Design review: a minibinder for a cytochrome c domain-containing protein

The starting design was a 74-residue helical minibinder, set mainly by its first and fourth helices against a cytochrome c domain-containing protein from the Bacteroidota/Chlorobiota group. All structures and outcomes here were computed, not measured.

Target: MQPHHFSLRHPLIRISTTLLLCFFCPTCAEPAKDSASPDSVWLKGTSDEKFHTVARQLRGFDMAMMETAHRYTELYWAGRDGNWQYAKYQAEKIRTAIENGLQRRPKRAASAQTFLTFVLPEMLTAIEKQDSSLFWNRFGALTSTCNACHEAEKVAFINVAPPETRLSPAHLFK

Starting binder: QFYPKNLTKFEVFEIITDLLNEIETLADDGISKDSPEGQELVAKKQDLLNSDDFKKYFGEENVKQGYEFIDLHW

A model of the two together, with the target as the first chain:
């Protein structure tokens, strides 16, 4: 008989649905976020409070950019020295620094997409080929894209340009 | 008001970058720019952006971008 489609027409169906909802009531859900770990000298409170303290001390994209700035400089000098392994090391660490910064400031992800998806992989390709001419072409695009993201993020006062001086003794080895 | 006059370019750079981090931190924590904490930070940024030191080192276009940053990230 067609009455198999009586679902919402009977009050008894509502009673059964109500009982199921009681078993899945969200108010019976989840225990507090109380920390199981002991306090330290500087990390105190619940686990959530401890992680929030650590996250705040890691800061945001500004710290990712501080690391990236150093590595950009070293990438430049690696290209000047023809030290392709050092160039690869620095370019890969730039990727990691920016990715970690985006985990902390996800609102910046759209502005960084061209850099991470196209510009940095193309820089790595030039390094892998050990092609100096291609390297400097891609380094120019990388520099331009750094500044394009700074413009899009309204921080164009932070301008990226090739370094004038070496910063570390790493240049002493090929 | 919040900062002394005659800061060096590096000092101004440190102040503005710390302010940018503080703004994004409050925004990520869901704290409104209309809250007391938010309004203090807005006032600090406006004081710096309007300073002779900031304009001297970074120029009027970066003053404009400084005001736009708050709307973009908060």

Binder helix 1 ran past the target's His52, Arg56, Arg105 and Arg108, while helix 4 followed target residues Glu151 to Phe157. Side chains from binder helices 1, 3 and 4 converged on that phenylalanine.

Trial 1. D29Q/Q65N/E68A changed Asp29, hydrogen-bonded to target His52; Gln65, hydrogen-bonded to target Glu151 and the Val155 and Ala156 backbone; and Glu68, salt-bridged to target Lys154. In our computational screen, the swaps were predicted to weaken binding greatly. No reliable pose emerged. Losing two acids and shortening the glutamine could all have contributed.

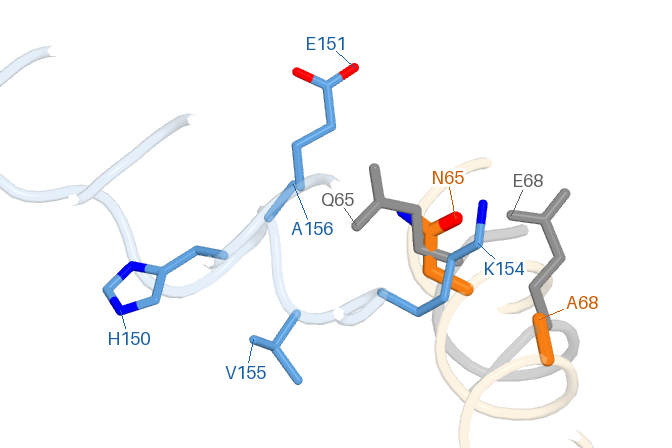
Q65N and E68A near target Glu151, Lys154 and Ala156, with old side chains gray, new ones orange and target residues blue. In every panel, a dashed line is a polar contact in that particular model; the description keeps to bonds found in a majority of the models.

Trial 2. E24R replaced a helix 1 glutamate salt-bridged to target Arg105 and Arg108. Following this swap, the target was expected to be bound far worse than by the parent sequence. The binder found no clear placement, probably because the new positive charge faced two others.

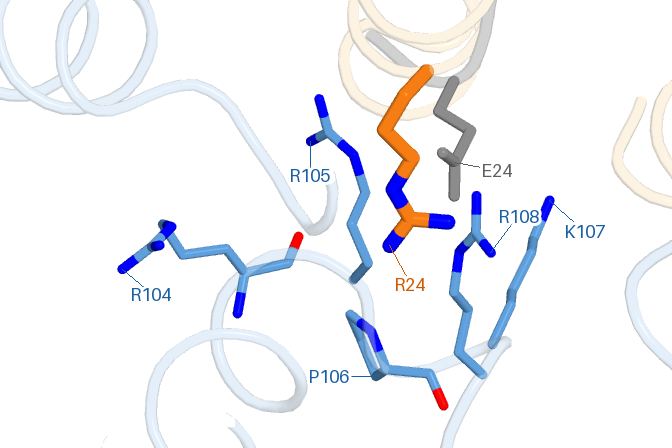
E24R overlaid on the parent pose, near target Arg105 and Arg108.

Trial 3. L20S/E24D/D29E altered helix 1, where Leu20 lay against target Phe157, Glu24 paired with target Arg105 and Arg108, and Asp29 bonded to target His52. The modelled interaction gained strength, and this variant became the parent sequence. The longer Glu29 kept His52 and added packing and a salt bridge with target Arg56. Asp24 held both arginines despite lying near target Asp62, while Ser20 only grazed Phe157. Elsewhere, binder His73 gained hydrogen bonds and binder Asp18 lost its salt bridge to target Arg59. Glu29's reach plausibly helped, but no swap was isolated.

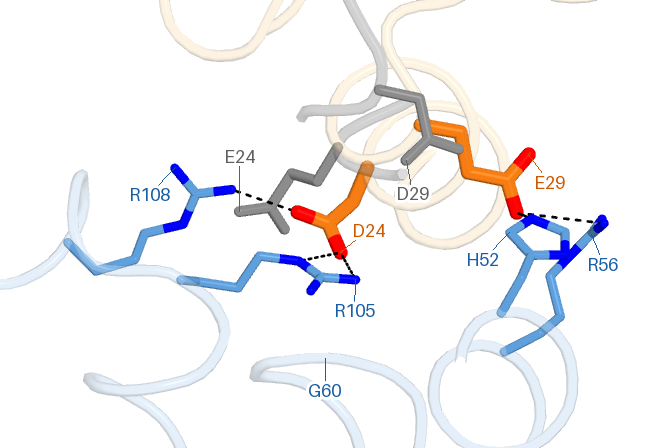
E24D and D29E with target His52, Arg56, Arg105 and Arg108.

Trial 4. E29Q removed the charge from the glutamate contacting target His52 and Arg56. The variant was thought to leave the binder far less able to bind, and its position was unresolved. Glutamine has similar reach but cannot form a salt bridge, suggesting that the charge mattered.

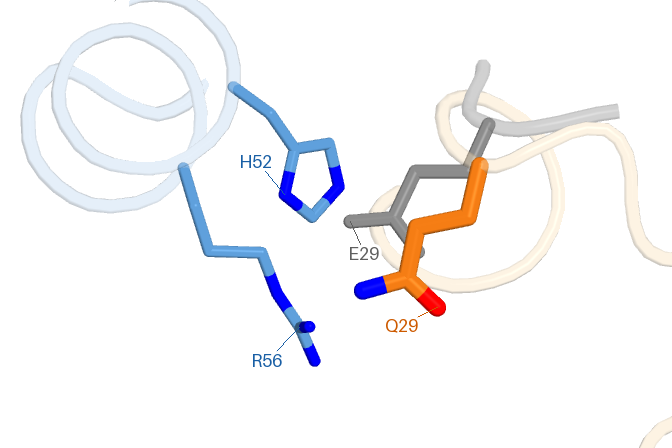
E29Q overlaid on the parent pose, near target His52 and Arg56.

Trial 5. E29H/N62M/H73K replaced that same glutamate; Asn62, hydrogen-bonded to the target's Phe157 backbone; and His73, hydrogen-bonded to target Arg108 and Glu153. The screen predicted much weaker binding, with no dependable pose. Any swap could have been responsible: histidine lacks the negative charge, methionine lacks the amide, and lysine may repel Arg108.

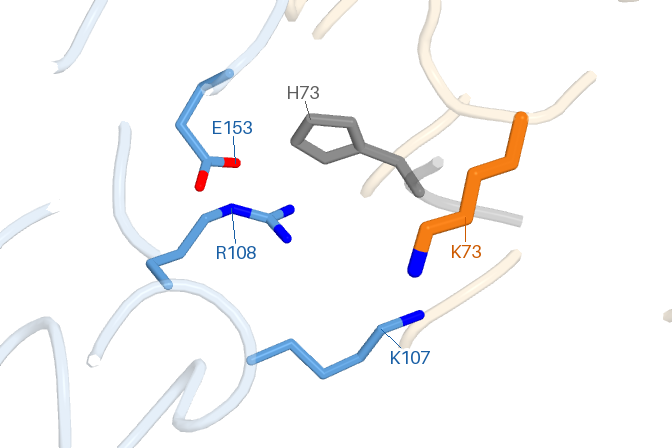
H73K overlaid on the parent pose, near target Lys107, Arg108 and Glu153.

Trial 6. F13S/Q65R/F69L changed Phe13, resting on target Phe157 and Ile158; Gln65, bonded to target Glu151 and Ala156; and Phe69, against target Lys154 and Val155. After these swaps, the target was expected to be bound far worse. The binder did not settle, perhaps because two aromatic contacts and the glutamine's bonds were disturbed together.

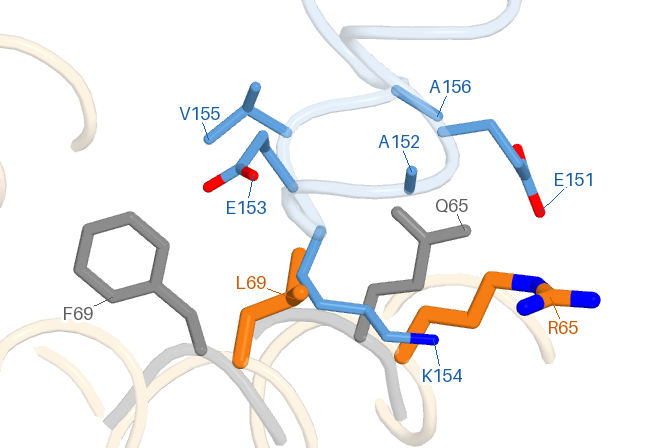
Q65R and F69L overlaid on the parent pose, along target Glu151 to Ala156.

Trial 7. H73N swapped the histidine at the end of helix 4, which contacted target Arg108 and Glu153. The predicted interaction grew stronger, and the swap joined the parent sequence. Asn73 gave up Glu153 but hydrogen-bonded to Arg108 and, through both side chain and backbone, to target Lys107. A small neutral amide apparently suited these basic neighbors.

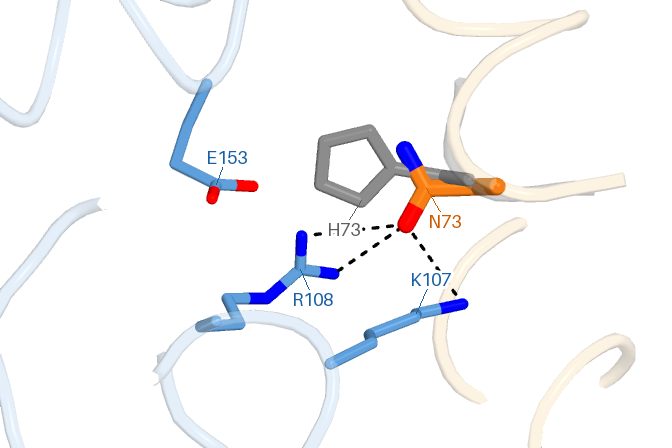
H73N with target Lys107, Arg108 and Glu153.

Trial 8. I16E/F69Y/N73P changed Ile16, on target Phe157; Phe69, on target Lys154 and Val155; and Asn73, bonded to target Lys107 and Arg108. The variant was thought to be far less able to bind and had no convincing pose. Charge beside Phe157, an added hydroxyl and proline's distortion of the helix end were all possible causes.

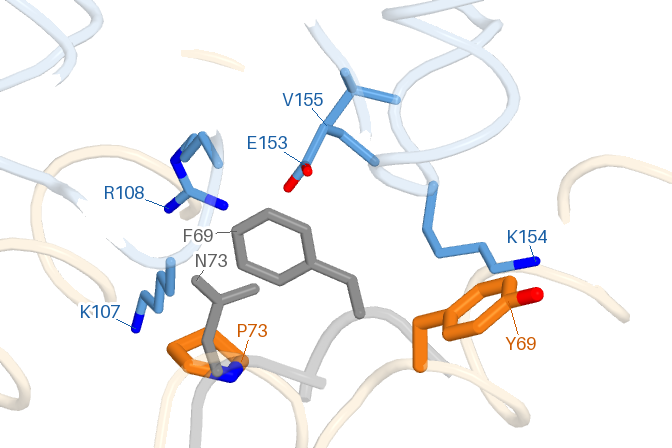
F69Y and N73P overlaid on the parent pose, near target Lys107, Arg108, Lys154 and Val155.

Trial 9. D24E/Q65F/F69Y lengthened the acid facing target Arg105 and Arg108, replaced the glutamine bonded to target Glu151 and Ala156, and altered the ring on target Lys154 and Val155. In the screen, binding was predicted to weaken sharply, leaving the pose uncertain. Glu24 had formed salt bridges in the starting design, so the helix 4 swaps seemed likelier causes.

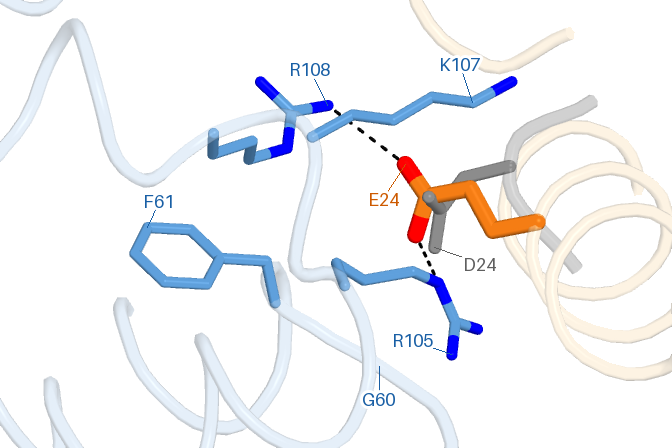
D24E near target Arg105 and Arg108.

Trial 10. D24E/E29D/Q65N restored the original acids facing target Arg105/Arg108 and His52/Arg56, and shortened the glutamine that reached target Glu151. Following these swaps, the target was expected to be held far more weakly. No stable arrangement was found. Both acids had been accommodated at the start, which cast suspicion on Asn65.

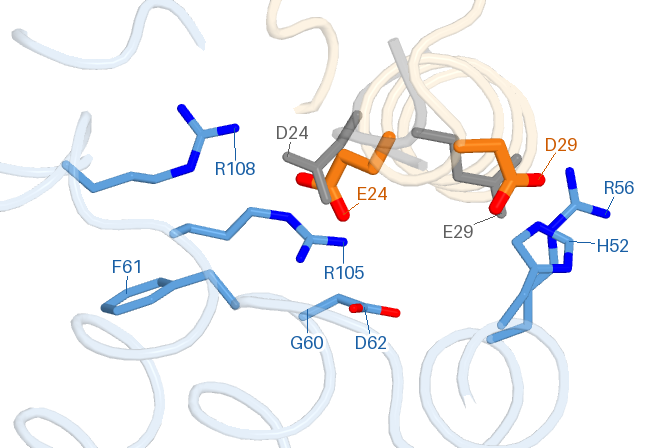
D24E and E29D overlaid on the parent pose, near target His52, Arg56, Arg105 and Arg108.

Trial 11. Q65N alone shortened the side chain that lay against target Lys154 and bonded to Glu151 and the Ala156 backbone. The computed interaction lost much of the parent sequence's strength. The binder shifted, Asn65 made no consistent contact, and binder Glu29 lost its hydrogen bond to target His52. Asparagine was probably too short to span glutamine's partners.

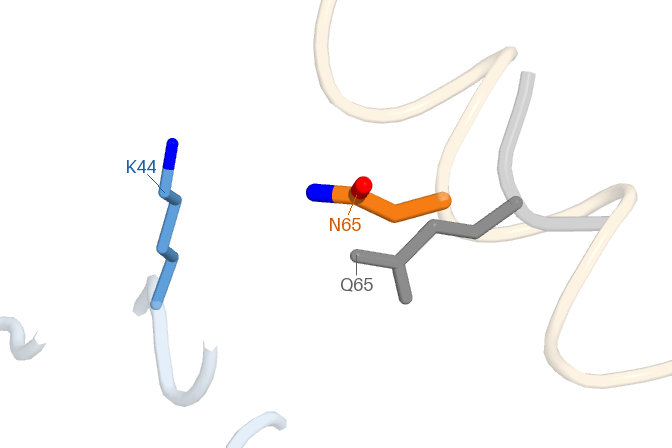
Q65N near target Lys44, with the parent binder overlaid on the new pose.

Trial 12. F69L alone replaced the ring lying on target Lys154 and Val155. The swap was thought to leave the binder much less able to bind, and no trustworthy pose remained. Leucine is also hydrophobic, so the ring's size and flat face likely mattered.

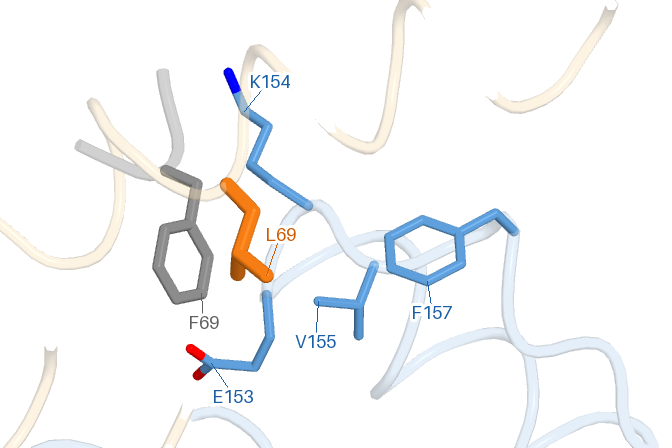
F69L near target Glu153, Lys154, Val155 and Phe157.

Trial 13. I16V/F58D/L72K changed Ile16 and helix 3's Phe58, both against target Phe157, and Leu72, against target Glu153. The screen predicted a large loss of binding, without a defined pose. Thinner nonpolar cover around Phe157 may have outweighed any attraction between Lys72 and Glu153.

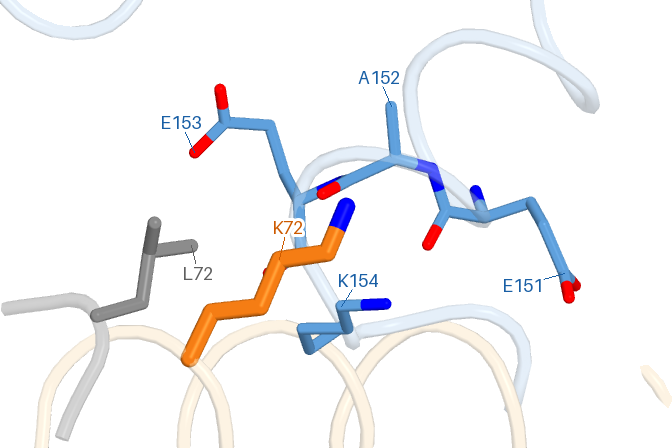
L72K overlaid on the parent pose, near target Glu153 and Lys154.

Trial 14. D28Q replaced the helix 1 aspartate salt-bridged to target Arg105. With this swap, the target was expected to be bound far worse than by the parent sequence. The binder could not be placed reliably, suggesting that Arg105 needed this acid as well as binder Asp24.

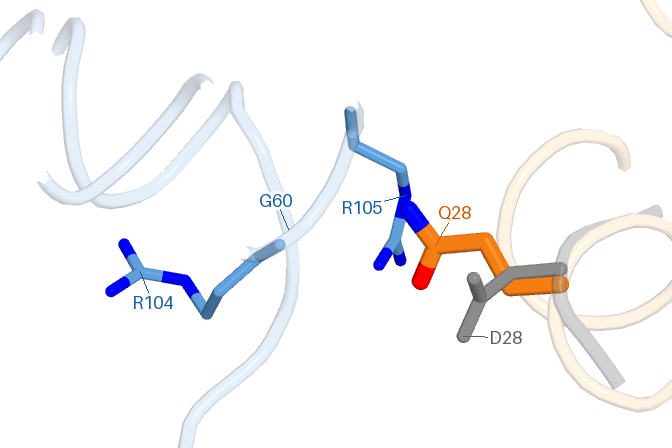
D28Q overlaid on the parent pose, near target Arg104 and Arg105.

Trial 15. F13I/N62M/N73Q changed Phe13, on target Phe157 and Ile158; Asn62, bonded to the Phe157 backbone; and Asn73, bonded to target Lys107 and Arg108. The modelled interaction lost considerable strength and had no clear geometry. The missing ring, missing amide and longer residue 73 could not be separated as causes.

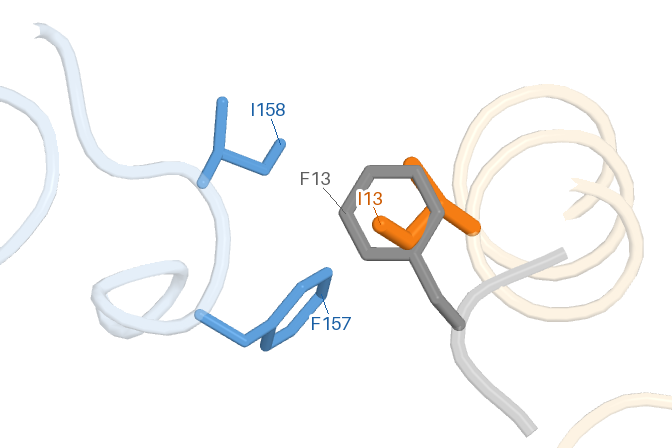
F13I with target Phe157 and Ile158.

Trial 16. D24S removed the acid paired with target Arg105 and Arg108. The variant was thought to be far less able to bind. Ser24 made a hydrogen bond to Arg108, but the salt bridges disappeared and binder Asn73 lost a hydrogen bond to target Lys107. As with E24R, negative charge here appeared important.

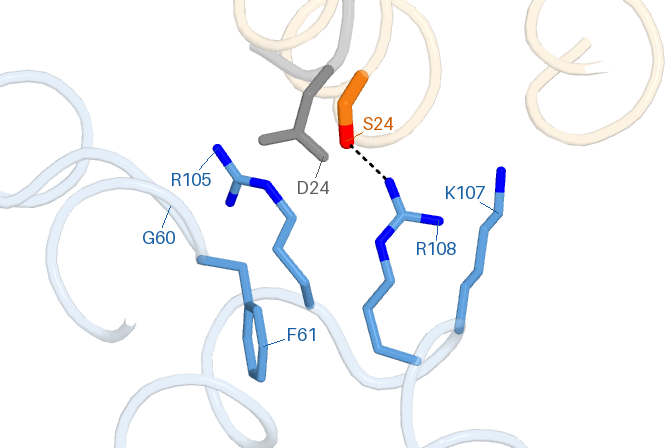
D24S near target Arg105, Lys107 and Arg108.

The best design came from trial 7 and carried L20S/E24D/D29E/H73N. It was predicted to bind far better than the start, with a confidently modelled interface.

Final binder: QFYPKNLTKFEVFEIITDLSNEIDTLADEGISKDSPEGQELVAKKQDLLNSDDFKKYFGEENVKQGYEFIDLNW

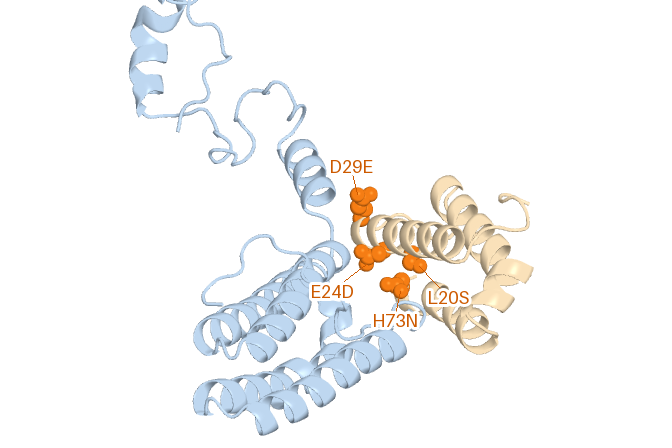
The final complex, with the target pale blue, the binder pale orange and side chains that differ from the start as orange spheres.

The predictions favored an acidic face on binder helix 1: Asp24 toward target Arg105 and Arg108, Asp28 toward Arg105, and Glu29 toward His52 and Arg56. On binder helix 4, they favored glutamine's reach at 65, phenylalanine at 69 against target Lys154 and Val155, and asparagine at 73 beside target Lys107 and Arg108. Binder Phe13, Ile16, Phe58 and Asn62 around target Phe157, along with Glu68 and Leu72, looked worth keeping, though they were only changed in combinations. The swaps predicted most clearly to be worth avoiding were those that neutralized or reversed the acids at 24, 28 and 29, shortened Gln65 or removed the ring at 69.